Substitutions in a minibinder against Mixta ribosomal-protein-serine acetyltransferase

The target was ribosomal-protein-serine acetyltransferase from Mixta.

Target sequence: MEIYLRPMLAADAADYAAAINESLFSLQPWMSWAHENYQPEEAVEWFRLIDRQREKGEANEMGIFAASDDRFLGAAGIRYRQTPEENSAIGYWVRQKEQRKGIAHQAVMQLAREGFRRPEINIIEILAAEDNHASRAVALSCGARLIGLRYGLIVMDQGPVTAAIYHLRREDFLQR

Starting binder sequence: MKKLKDMTEKEIVDEIVKVVKKAKEKHGLPGSGYIRRFKIVDGELKITFYELGMSKELEEEIRKEVKKVIK

Predicted starting complex, target first:
Amino acid sequence: MEIYLRPMLAADAADYAAAINESLFSLQPWMSWAHENYQPEEAVEWFRLIDRQREKGEANEMGIFAASDDRFLGAAGIRYRQTPEENSAIGYWVRQKEQRKGIAHQAVMQLAREGFRRPEINIIEILAAEDNHASRAVALSCGARLIGLRYGLIVMDQGPVTAAIYHLRREDFLQR
Amino acid sequence: MKKLKDMTEKEIVDEIVKVVKKAKEKHGLPGSGYIRRFKIVDGELKITFYELGMSKELEEEIRKEVKKVIK
């Protein structure tokens, strides 16, 4: 299906919260912010925070919407490197009943294209818990390369876990 | 205060996690389920954050707090 990305607005807060509450089974193993009874007011606070980051050029978190009917499908964003030692990183989640439709792949490709417009960015990272096979498959589908496994980059309720580190490289992305 | 050279990687991770969790919860954020990166460069601990929505001010607070517990 065809998608588009745009900043989320206060009017999207109810759909955002509903998407989280409907997707708890698939999100909770990996996303501690995906708690039961997520409220629209929490979404509004989140949107305000990411709007400030977008305004400063530090990050760009966007909603994923279906081109056909504008329904909310999930979220994806890029956090830009702030120092020479850092890499920019992309994160994403897709509404549970909309998964396995290429939505995350399309969102990552659009964000990576935007990110690589900055000439200083040669690598964009995607981090996934070692056992998050769905997220890892998305990274691979976008042409990212597995760099390694590292304990403690992702913290679950039960404690730190091993994360898989993927690099999407500019030269690979330009080649396609 | 613990010395970096005397710590295992797990010990370093666990101390950073305690600091991050405490700082985030102080600011009304979930203390878990987020992605962050750290590395050791020339015997010095460097922490970078990949979480969307984390303010620069909170990142600096965390760095200062980690320096109080890991040398």

All structures and binding outcomes were computed with a model rather than measured.

The first candidate, Phe38Leu, left predicted binding about the same as in the starting design. Both residues only grazed target Arg150 from the binder's first strand, so the aromatic ring apparently offered little that leucine could not. The starting design remained the running best.

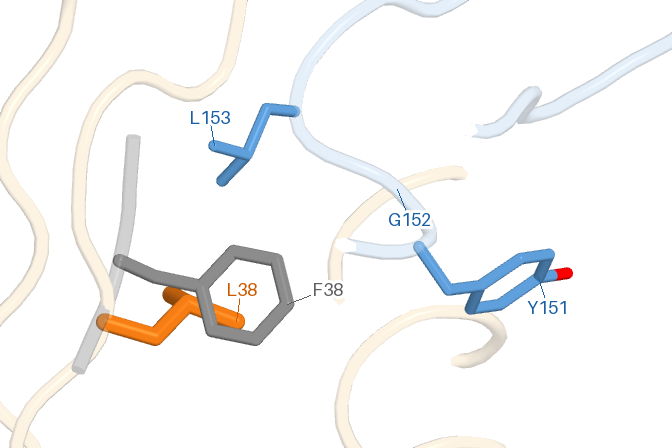
Phe38Leu near target Tyr151, Gly152 and Leu153, with the old side chain in gray, the new one in orange and target residues in blue. The close-ups each come from a single predicted structure, whose polar contacts are dashed; only those that persist from model to model count as bonds in the text.

Glu59Lys made no appreciable difference to predicted affinity and was set aside. In the binder's second helix, Glu59 had formed a salt bridge with target Arg79, whereas lysine merely brushed target Gln82. Tolerance of this charge reversal suggested that the bridge contributed little.

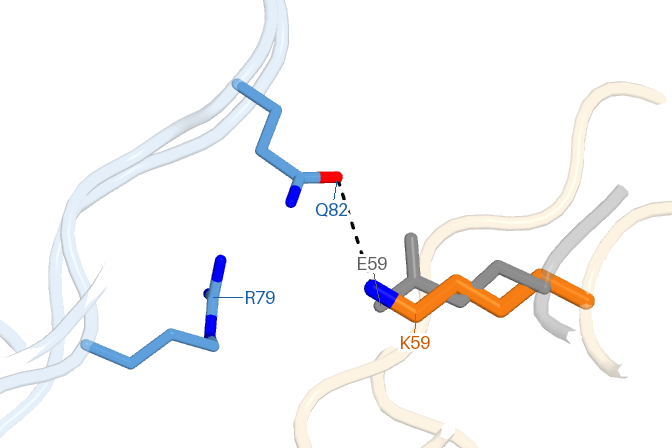
Glu59Lys with target Arg79 and Gln82.

With Asp14Glu, the modelled interface held steady, and the running best was unchanged. Asp14, in the first helix, had made a hydrogen bond to target Tyr151. The longer glutamate kept the charge but scarcely reached that residue, implying that the bond was dispensable.

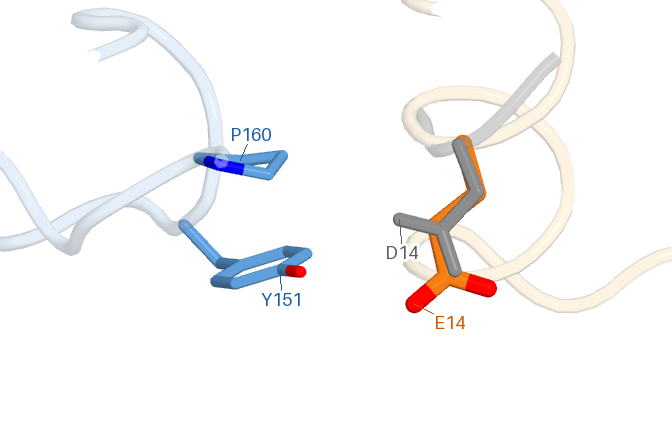
Asp14Glu with target Tyr151 and Pro160.

Lys56Glu left predicted affinity level and was not kept. Lys56, in the second helix, had rested against target Glu58 in a salt bridge, while glutamate found no lasting partner. This ion pair also seemed to matter little, perhaps because water competes well for exposed charges.

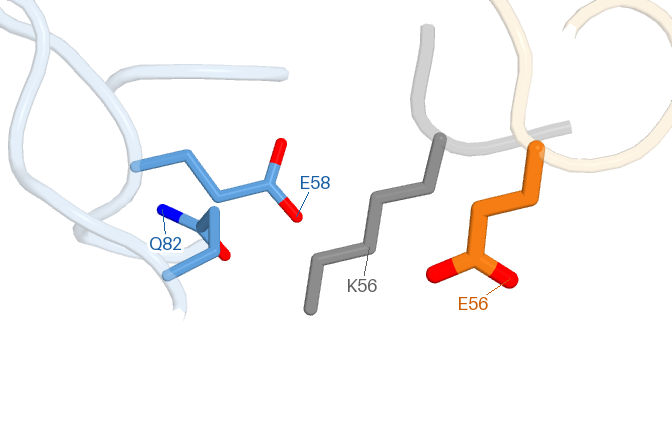
Lys56Glu with target Glu58 and Gln82.

Val13Phe weakened predicted binding and was discarded. From the first helix, valine had nestled against target Tyr151 and Pro160. The ring may have been too bulky for that space, but the candidate could not be placed reliably, so its contacts offered no explanation.

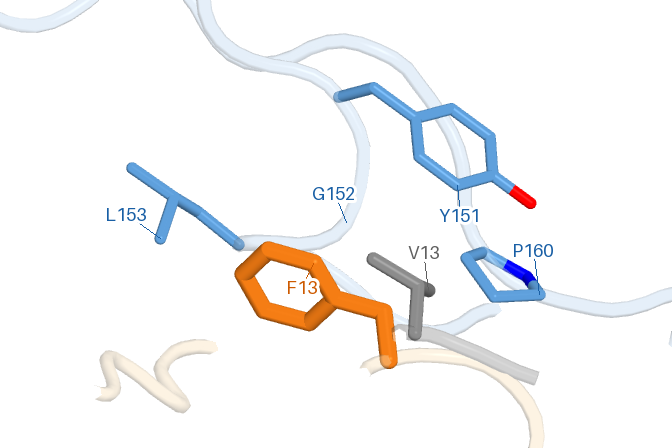
Val13Phe with target Tyr151, Gly152, Leu153 and Pro160.

Gly53Asn produced no clear change in the modelled interface and was not adopted. The backbone of this loop glycine had hydrogen-bonded to target Gln53. Asparagine instead leaned on target Trp46, and binder Leu52 took over the backbone bond to Gln53, an apparently even exchange.

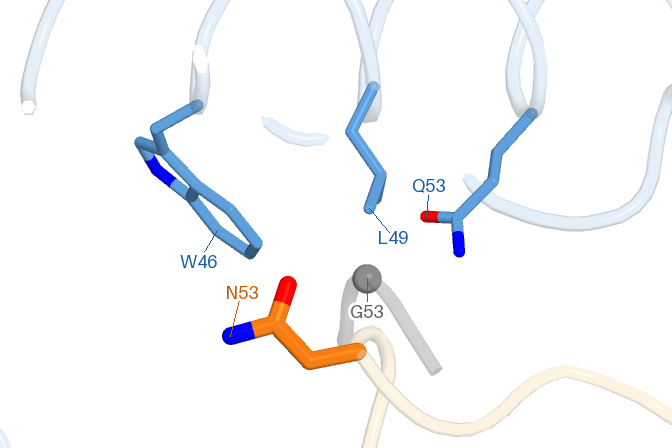
Gly53Asn with target Trp46, Leu49 and Gln53.

Arg36Gln raised predicted affinity sharply and became the running best. Arg36, in the first strand, had paired with target Leu153 through its backbone. Glutamine preserved that pairing, added a hydrogen bond to the backbone of target Gly152 and lay against target Val155. A shorter, neutral amide probably suited this largely nonpolar stretch better than a charged guanidinium group, while still satisfying a polar backbone atom.

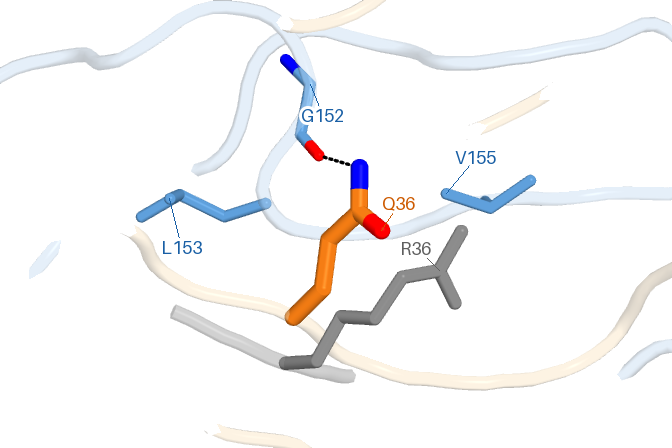
Arg36Gln with target Gly152, Leu153 and Val155.

Gly33Lys, made on the new running best, gave essentially the same predicted binding and was not carried forward. Glycine, at the start of the first strand, had paired with the backbone of target Val155. Lysine stretched along target Ile154 and Met156, and its backbone bonded to target Ser32. These gains may have offset the lost bonds from binder Ser32 to target Asp157 and from binder Gln36 to target Gly152.

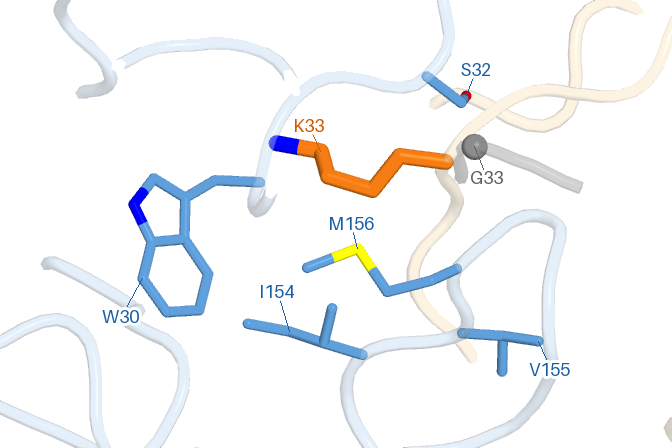
Gly33Lys with target Trp30, Ser32, Ile154, Val155 and Met156.

The modelled interface deteriorated with Tyr34Val, which was dropped. Tyr34, in the first strand, had both rested on target Val155 and paired with its backbone. Valine did neither and made only glancing contact with target Leu153 and Ile154. Although valine favors strands, it was probably too small to replace the ring.

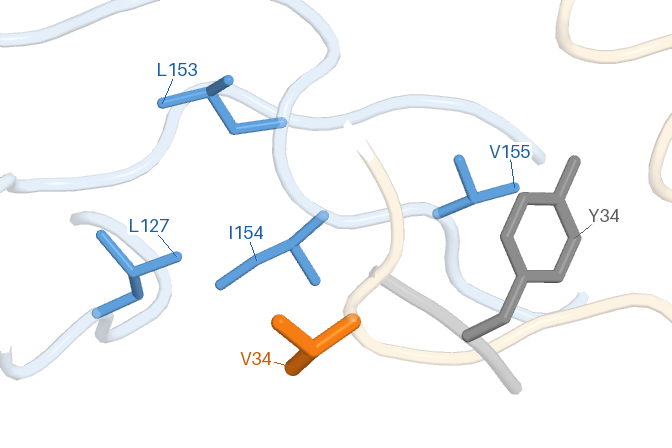
Tyr34Val with target Leu127, Leu153, Ile154 and Val155.

Tyr34Lys caused a large fall in predicted affinity and was also rejected. Lysine gave up tyrosine's contacts with target Val155, lying instead against target Leu127 and Ile154 and bonding to the Leu127 backbone. Binder Ile35 lost its own contact with Leu127. Placing a charge among these hydrophobic residues likely cost more than the new bond returned.

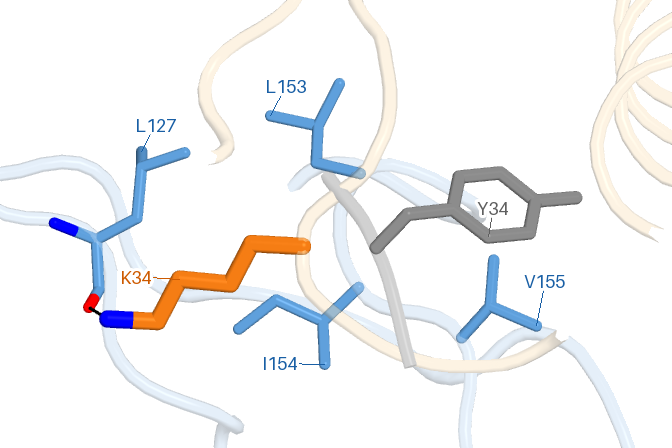
Tyr34Lys with target Leu127, Leu153, Ile154 and Val155.

Predicted binding was weaker with Gln36Gly, so glutamine stayed. Glycine maintained the backbone pairing with target Leu153 but lost the bond to target Gly152 and the packing against target Val155. The benefit of glutamine therefore seemed to come partly from its own side chain, beyond the removal of arginine, although glycine may also have loosened the strand.

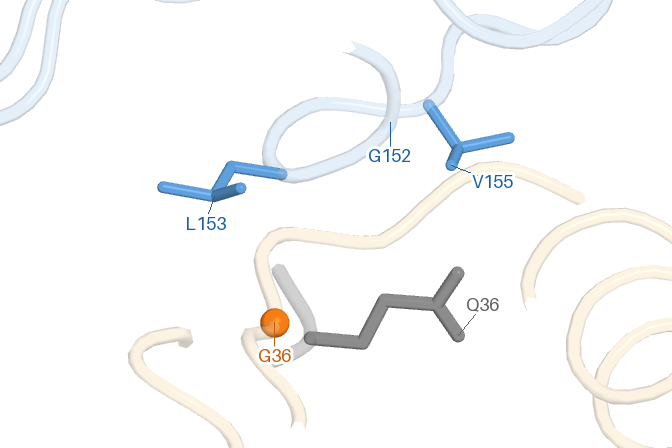
Gln36Gly with target Gly152, Leu153 and Val155.

Tyr34Glu made the modelled interface deteriorate markedly and was discarded. Glutamate retained both the backbone pairing and the packing with target Val155, so the local contacts did not explain the loss. Elsewhere, binder Val13 and Gln36 both disengaged from target Gly152. Together, the variants at position 34 suggested a preference for a large, uncharged side chain, with either charge more harmful than a small hydrophobic group.

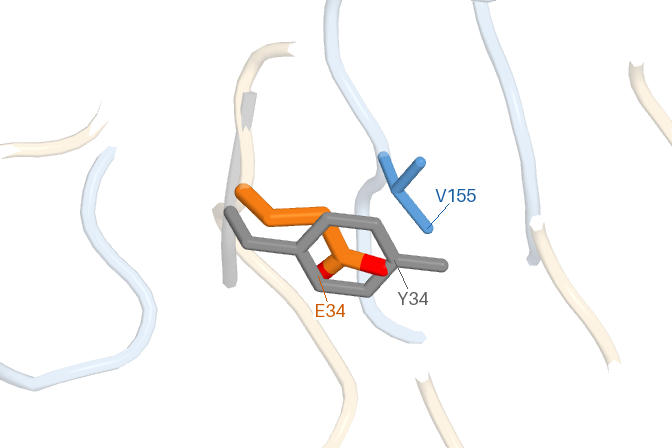
Tyr34Glu with target Val155.

With Val13Asp, predicted affinity fell steeply, and the running best stood. Valine had been in contact with target Tyr151, Gly152 and Pro160. Aspartate stayed against Gly152 and formed a salt bridge with target Arg150, but left the other two. The ion pair apparently could not compensate for putting a carboxylate in a nonpolar niche.

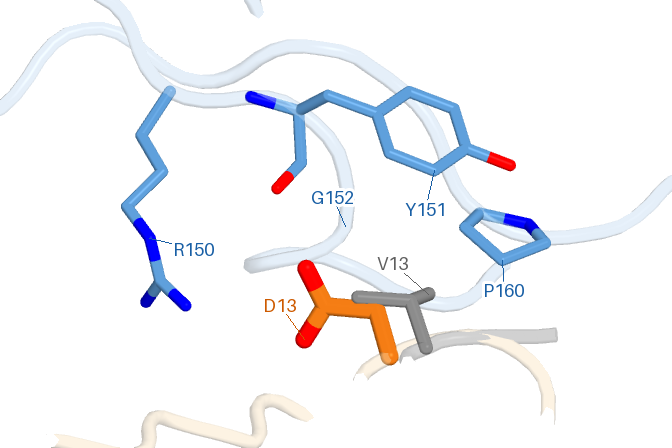
Val13Asp with target Arg150, Tyr151, Gly152 and Pro160.

Val13Phe, now tested alongside Gln36, again weakened predicted binding and was not kept. The ring touched target Tyr151, Gly152 and Leu153 but lacked valine's contact with target Pro160, and binder Lys39 lost its bond to the backbone of target Glu85. Both replacements at position 13 thus lost Pro160, consistent with a site that favored a compact hydrophobic residue.

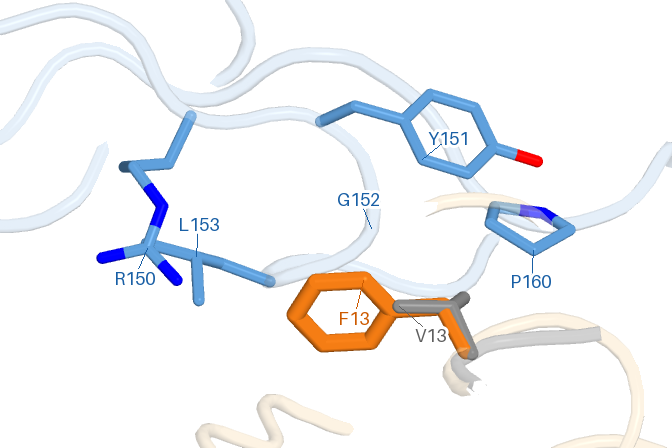
Val13Phe with target Arg150, Tyr151, Gly152, Leu153 and Pro160.

Gly53Lys had little effect on predicted affinity and was set aside. In this background, glycine and lysine alike only skimmed target Leu49. As with asparagine, the loop seemed to accommodate a side chain without benefiting from it.

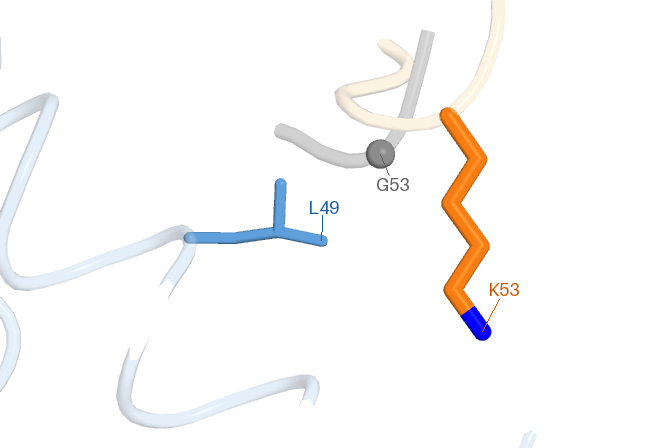
Gly53Lys with target Leu49.

The modelled interface improved with Ile35Gln, which joined Gln36 in the running best. Isoleucine, in the first strand, had contacted target Leu127, and glutamine reached both Leu127 and target Ile154. Binder Arg37 and Tyr50 also gained packing against target Glu125. No new hydrogen bond appeared for the amide, so the gain may have come from the reach and flexibility of a side chain unbranched near the backbone.

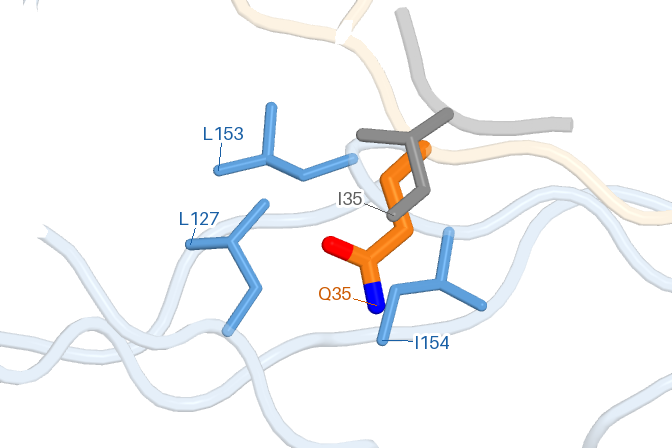
Ile35Gln with target Leu127, Leu153 and Ile154.

Phe49Lys lowered predicted affinity and was rejected. Phe49, in the second strand, had hydrogen-bonded through its backbone to target Arg79. Lysine bonded to the backbone of target Asn87 instead and brought its positive charge close to Arg79. Packing was also lost from binder Gln35 to target Ile154, Arg37 to target Glu125, and Phe38 to target Leu153. Charge repulsion may have unsettled the neighboring strand as well.

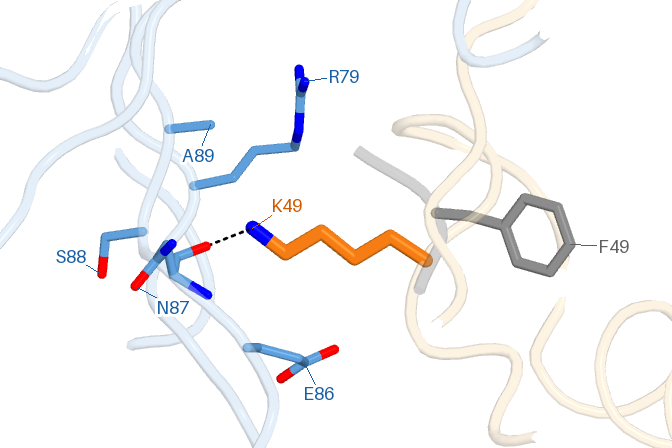
Phe49Lys with target Arg79, Glu86, Asn87, Ser88 and Ala89.

The best design overall was Ile35Gln + Arg36Gln, with much stronger predicted binding than the starting design and a confidently modelled interface.

Final binder sequence: MKKLKDMTEKEIVDEIVKVVKKAKEKHGLPGSGYQQRFKIVDGELKITFYELGMSKELEEEIRKEVKKVIK

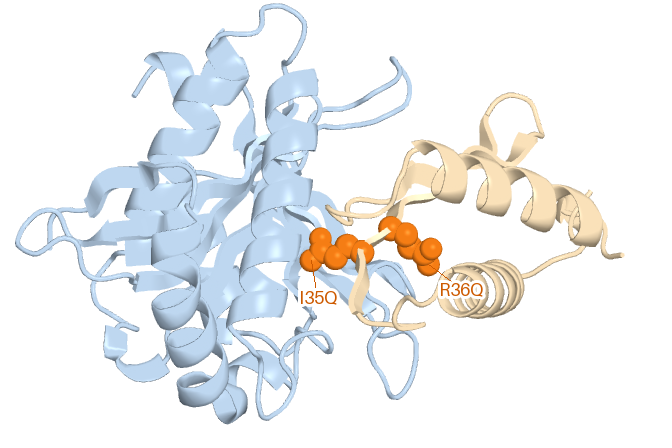
The final complex, with the target in pale blue, the binder in pale orange and the side chains that differ from the start as orange spheres.

The predictions favored a binder whose first strand paired with the backbone of target Leu153 and Val155 and presented uncharged side chains at positions 34 to 36. Position 34 did best with tyrosine against target Val155, position 35 with glutamine spanning target Leu127 and Ile154, and position 36 with glutamine bonded to target Gly152. Position 13 favored a compact hydrophobic residue against target Tyr151 and Pro160, and position 49 favored phenylalanine over lysine near target Arg79. Binder Tyr50, against target Glu125 and Leu127, and Leu52, against target Trp46, also formed part of the interface but were never varied.

Positions 14, 33, 38, 53, 56 and 59 tolerated the substitutions tried, even at the expense of a salt bridge. The predictions argued against charge at position 34, a negative charge or bulky ring at 13, arginine at 36, a positive charge at 49, and trimming 34 or 36 to a small residue.